Nanobody binding to Cmr5

The target is the CRISPR type III-B/RAMP module-associated protein Cmr5 from Desulfobacterales: MLKNQKYSDAVFFSINGLANEDKMTAKRYKSLCKRSGGIFRTVGLVQFVTFIEAKGKKEKHYAWLSEHLRTEMDKVGALKSKGTEDYLANIRRLNLPEYMQASRNMLTLLQWHKRIGEILIEGTADDTEGE

The starting nanobody is: EVQLVESGGGLVQTGDSLRLSCAASGSETPFVLVAWFRQAPGKQRELVARVFGEDNIGYADFAKVRFTISRDTAKQTVYLQMSSLRPEDTAVYYCAVVDDNGAYWGQGTQVTVSS

The predicted pose of the binder on its target:
Amino acid sequence: MLKNQKYSDAVFFSINGLANEDKMTAKRYKSLCKRSGGIFRTVGLVQFVTFIEAKGKKEKHYAWLSEHLRTEMDKVGALKSKGTEDYLANIRRLNLPEYMQASRNMLTLLQWHKRIGEILIEGTADDTEGE
Amino acid sequence: EVQLVESGGGLVQTGDSLRLSCAASGSETPFVLVAWFRQAPGKQRELVARVFGEDNIGYADFAKVRFTISRDTAKQTVYLQMSSLRPEDTAVYYCAVVDDNGAYWGQGTQVTVSS
């Protein structure tokens, strides 16, 4: 119960902070939130973070997600420090149990992004109904 | 299996008030987020009001003065009190909720405001 509240609070803070941002970029961010859990399940934690950070260098909605997830993981205490300030380096240094736990924690955050983004970010004609 | 049923819509005149209700059933966990949306013919659905947690309330600019969102957690019911209604408020009004398992939408209730 407290863990879910901590996670939903962190994600709400991130998404609420987009209220005054460009509406087209926000629509793309919403779509990314909808898809990100699926990408994550396919590629896993290291590759997901690497992918989102790389895309974020050129695409603002990916940059938003990258920064939001990094901040949220810190807020909820979901990533064990491995002796550096470098986010991706800390992930790479996790042992297997730590990596599996961080992966579950990241997926929980991504699920909250999908749920809260569905409601709080304005809907678009571009959203797909089917899978 | 959360089910949402909106009620309280109808045909009213400019200046009237209406109270919409959204009765929820089937949730095993408290709602983290509750919201009202509206969709006018030919327009995109837009947020009217939302409550996050117990008391973090937000309104669209058009709703800030004239509309009030509230909830009764014991009854699992969400309300939208609308006052000083205008023809521009004519729309289907939807409630939406988020719990620990997902986001859910109601079927909508029609509000029609005549001049």

Every structure and binding outcome here comes from prediction, and nothing has been measured. Residues are numbered sequentially along each chain, not by an antibody scheme.

The site is helical. On one side, binder R50, F52 and N56 of CDR2 gather around target F12, with F52 also meeting target S8 and D9 and R50 hydrogen bonding to target N16. On the other, binder L33, F37, V98, A103 and W105 surround target I119, and W105 hydrogen bonds to target E118. Binder V32 and D100 reach target W112, N4 and R115 between them.

Round 1. For A35Y, the model expects binding to fall sharply. Binder A35, in CDR1, only grazes target I119, and the variant cannot be placed reliably. A tyrosine ring probably needs more room than this position offers.

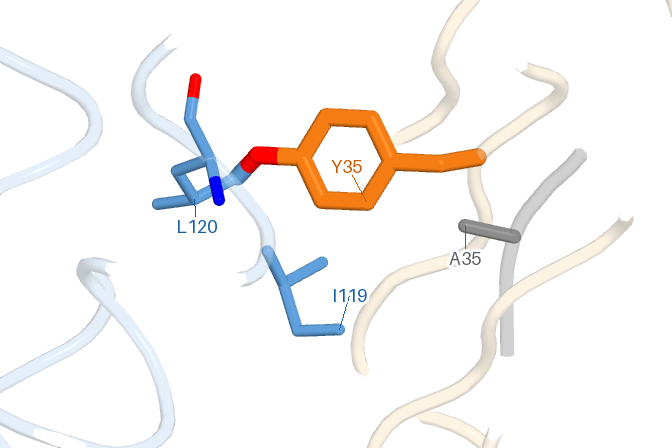
A35Y is shown near target I119 and L120, with the old side chain gray, the new one orange and target residues blue. In every panel, a dashed line is a polar contact in that particular model; the discussion ignores those that don't recur across predictions.

Round 2. As a variant of the parent sequence, G102D is a weaker predicted binder. The CDR3 glycine lies at the fringe of target R115. Aspartate might seem a natural partner for arginine, but no dependable complex emerges, perhaps because the loop needs glycine's backbone freedom.

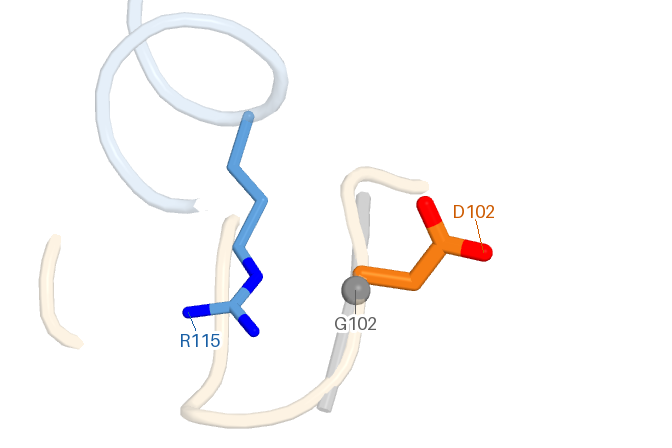
G102D is shown beside target R115.

Round 3. When introduced into this binder, L33A severely impairs predicted binding. The CDR1 leucine rests against target I119 and L120, and with alanine the binding mode becomes uncertain. A methyl group is probably too short to cover this hydrophobic pair.

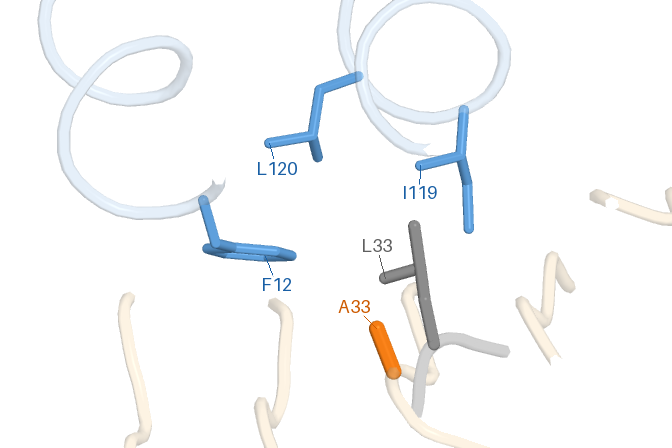
L33A is shown with target F12, I119 and L120.

Round 4. One would expect the V32I+R50E variant to bind much more weakly than the parent sequence. Binder V32 touches target W112, while R50 lies along target F12 and L120 and bonds to N16. The variant has no trustworthy placement. Shorter, oppositely charged glutamate is unlikely to replace arginine, though the added bulk at 32 may contribute.

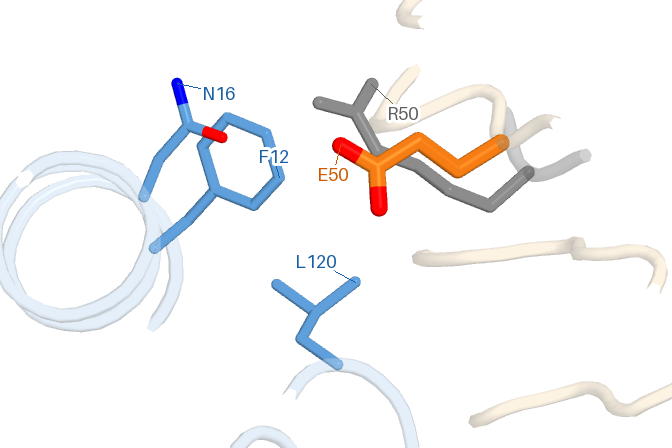
R50E is shown with target F12, N16 and L120.

Round 5. For N56I+A103D, the model expects a steep drop in binding. Binder N56 contacts target F12, and A103 contacts target E118 and I119; the new interface is unresolved. Aspartate at 103 would sit unfavorably between a like charge and a hydrophobic side chain, but neither substitution is tested alone.

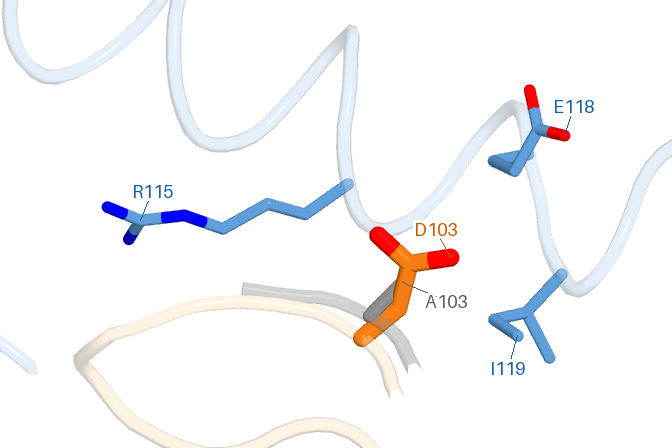
A103D is shown with target R115, E118 and I119.

Round 6. D100Y+G102V is predicted to be a far weaker binder than the parent sequence. Binder D100 hydrogen bonds to target N4 and, through its backbone, to R115, which G102 also brushes. The variant finds no convincing fit. An aromatic ring and a branched valine could each distort CDR3.

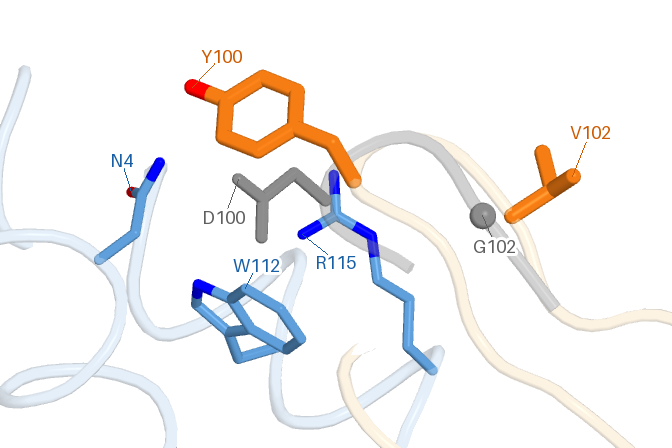
D100Y+G102V is shown with target N4, W112 and R115.

Round 7. Introducing F52V+G102A greatly impairs modelled binding. The ring of binder F52 spans target S8, D9 and F12, and valine offers much less surface. The variant cannot be positioned with confidence, but it also lacks the glycine near target R115, so the cause is ambiguous.

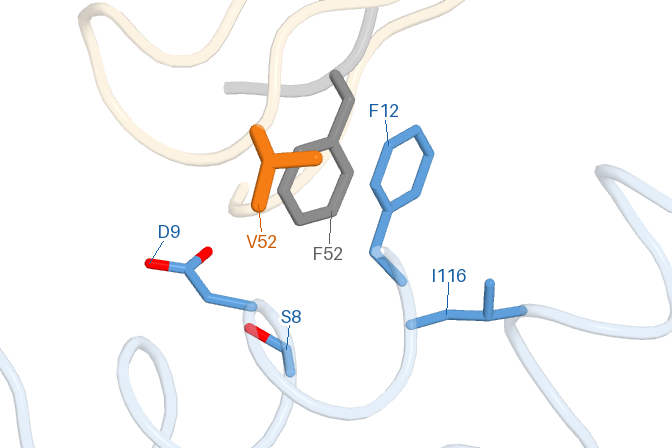
F52V is shown with target S8, D9, F12 and I116.

Round 8. One would expect G102H+A103F to bind far more weakly than the parent sequence. Two rings replace two tiny CDR3 residues facing target R115, E118 and I119, and no reliable complex results. Crowding is a plausible cause, as is the loss of glycine.

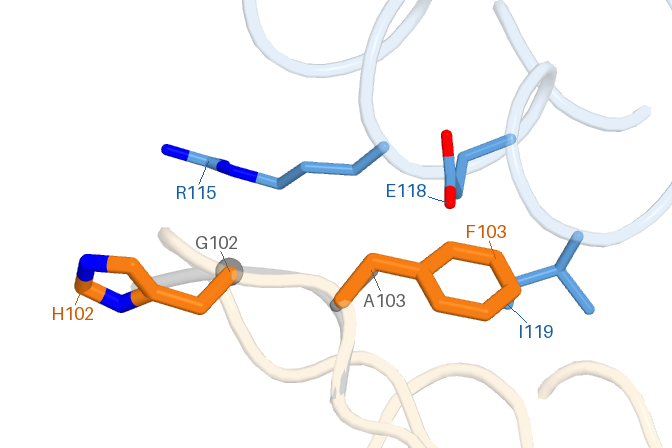
G102H+A103F is laid onto the earlier design's pose, beside target R115, E118 and I119.

Round 9. For F52Y+D99Q, the model expects binding to rise markedly. Binder Y52 keeps the ring contacts with target D9 and F12 and adds hydrogen bonds to S8 and D9, including their backbone. Q99, like D99, only skims target W112 and R115, and binder D100 loses its bond to target N4. The new hydroxyl is the likelier source of the gain, though it is not isolated. This variant becomes the parent sequence.

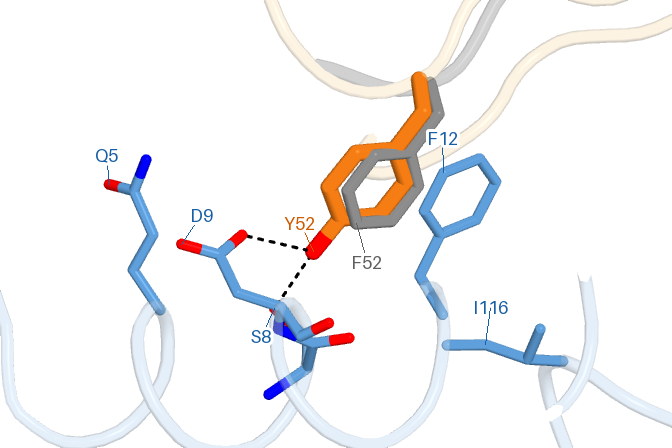
F52Y is shown with target Q5, S8, D9, F12 and I116.

Round 10. As a variant of the new parent sequence, Y52R is a much weaker predicted binder. Arginine could in principle pair with target D9, yet the model settles on no clear arrangement. A flexible, charged chain apparently cannot stand in for a ring that meets target F12 while holding a hydroxyl at S8 and D9.

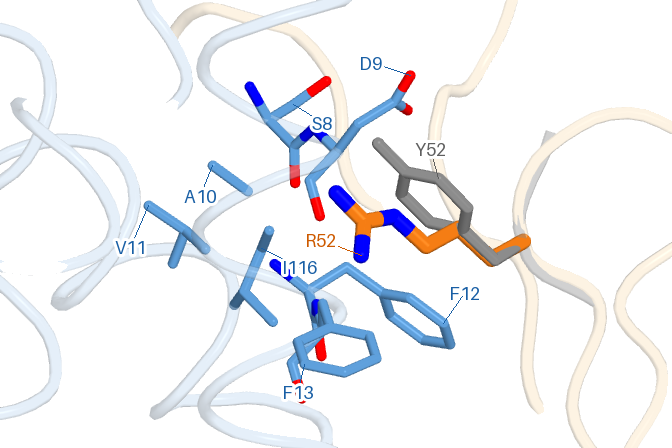
Y52R is laid onto the earlier design's pose, near target residues including S8, D9, F12 and I116.

Round 11. When introduced into this binder, L33F badly impairs predicted binding. Phenylalanine is hydrophobic, like the leucine that meets target I119 and L120, but leaves the placement in doubt. Together with L33A, this suggests that size and shape matter here.

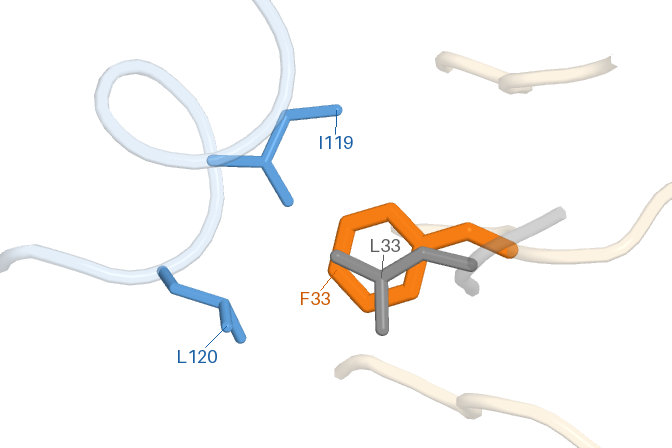
L33F is shown with target I119 and L120.

Round 12. One would expect the G58A variant to bind more tightly than the parent sequence. Neither residue at this CDR2 position touches the target consistently, so contacts do not explain the gain. Alanine may steady the local backbone. G58A is carried forward.

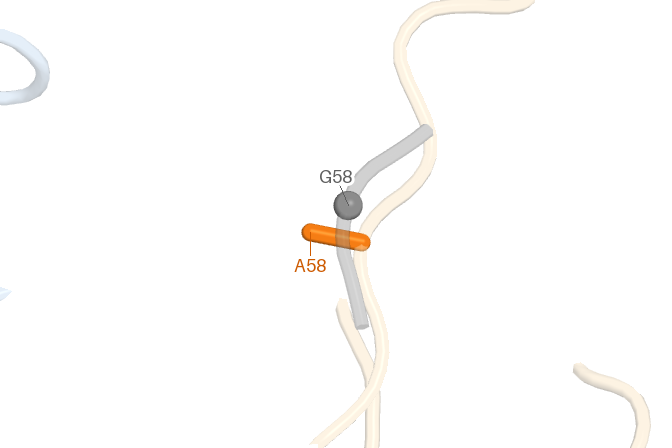
G58A is shown with no target residue close enough to draw.

Round 13. For D100E, the model expects binding to hold about level. Glutamate retains the contact with target W112 and the backbone bond to R115, and additionally reaches target L2 and bonds to the backbone of K3 and N4. Binder V98 also gains target I116. The flexibility of a longer side chain and of the target's N-terminus may offset these additions. The parent sequence keeps D100.

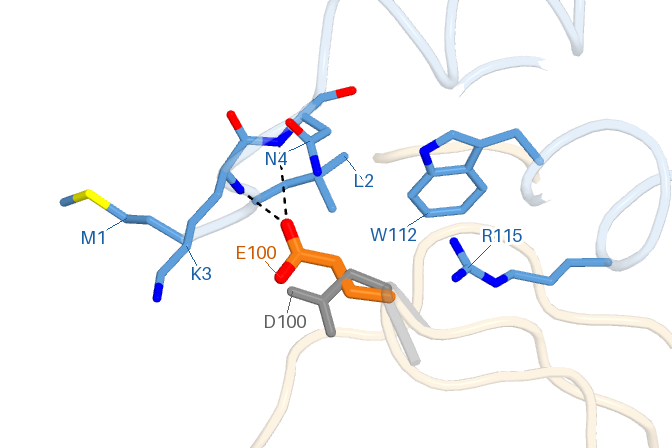
D100E is shown with target residues M1 to N4, W112 and R115.

Round 14. Y52L+D100G is predicted to be a far weaker binder than the parent sequence, and has no credible docked position. Leucine lacks the hydroxyl that bonds to target S8 and D9, while glycine removes the side chain next to target W112 and may loosen CDR3. Either could be responsible.

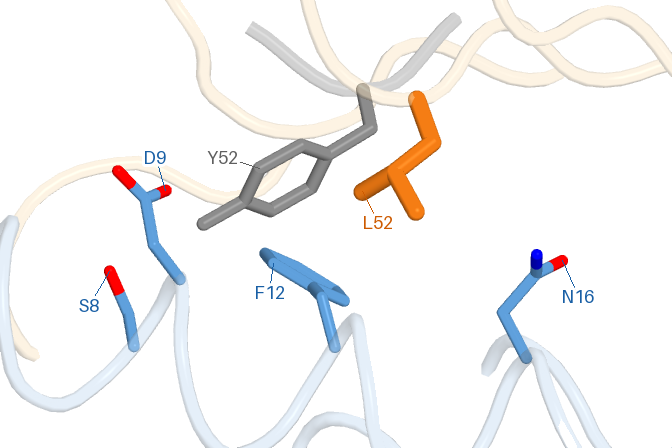
Y52L is shown with target S8, D9, F12 and N16.

Round 15. Introducing Q99D+A103V improves modelled binding. Binder position 99 returns to aspartate, still marginal to target W112 and R115. V103 meets target R115, E118 and I119, as alanine does in the parent sequence, and may fill that space better. The gain belongs to the pair, and comes despite binder R50 losing target L120 and binder A96 and V98 losing target I119. Both substitutions are carried forward.

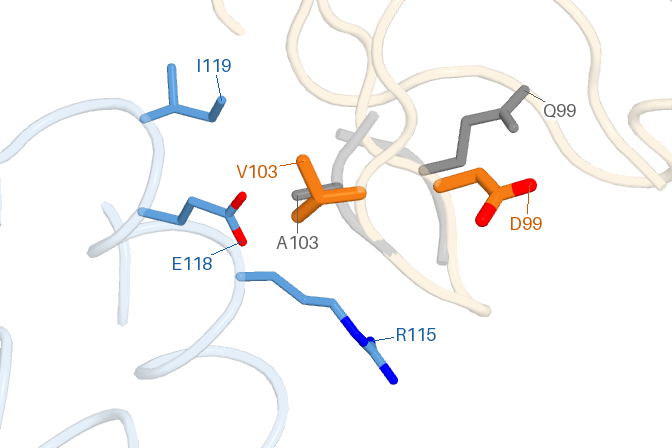
Q99D+A103V is shown with target R115, E118 and I119.

Round 16. One would expect V32F+D99Y to bind much more weakly than the parent sequence. Binder V32 sits against target W112, and D99 lies just at the edge of W112 and R115. With both enlarged to aromatics, the complex is poorly defined, possibly through crowding. The parent sequence stands.

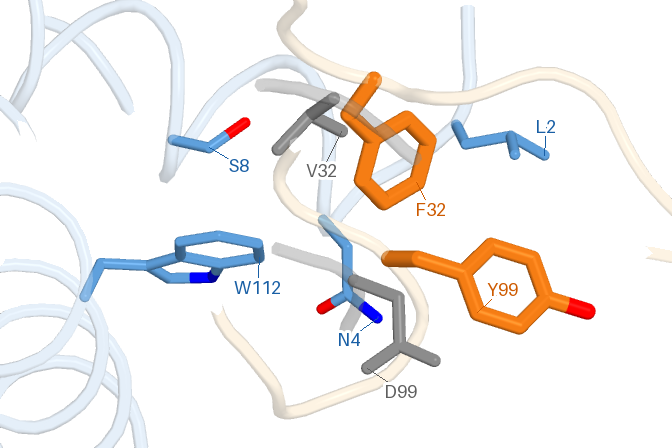
V32F+D99Y is shown with target L2, N4, S8 and W112.

The best design carries F52Y+G58A+A103V, has a confidently modelled interface and is predicted to bind far better than the start: EVQLVESGGGLVQTGDSLRLSCAASGSETPFVLVAWFRQAPGKQRELVARVYGEDNIAYADFAKVRFTISRDTAKQTVYLQMSSLRPEDTAVYYCAVVDDNGVYWGQGTQVTVSS

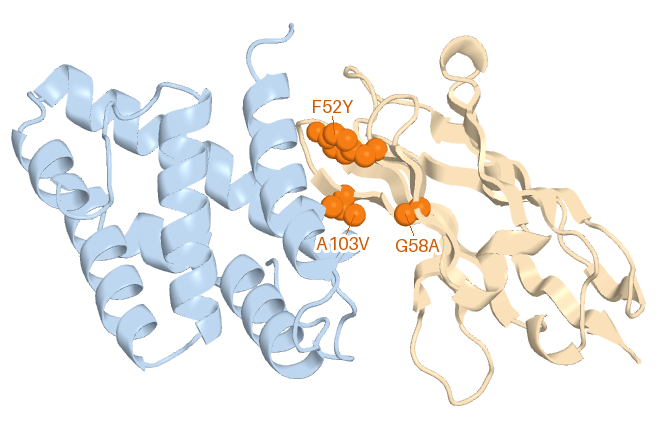
The final complex has the target in pale blue, the binder in pale orange and the side chains that differ from the start as orange spheres.

Against this target, the predictions favor a closely fitted cover for two hydrophobic patches, edged with hydrogen bonds. At target F12, they favor tyrosine at binder position 52, which combines ring contact with bonds to target S8 and D9, flanked by binder N56 and by R50 bonded to target N16. At target I119 and L120, they favor leucine at binder 33, supported around I119 by framework F37 and W105 and a compact nonpolar residue at 103, with W105 also bonding to target E118. Binder V32 covers target W112, while V98 and the backbone of residue 100, either aspartate or glutamate, engage target R115. Alanine is preferred to glycine at 58, away from the target.

The predictions disfavor tyrosine at binder 35, alanine or phenylalanine at 33, arginine at 52 and aspartate at 102. Every variant lacking G102 fares worse, so that glycine is best kept. Acidic residues at 50 and 103, aromatics at 32, 99, 100 and 103, and aliphatic residues at 52 are also suspect, though they appear only in paired substitutions.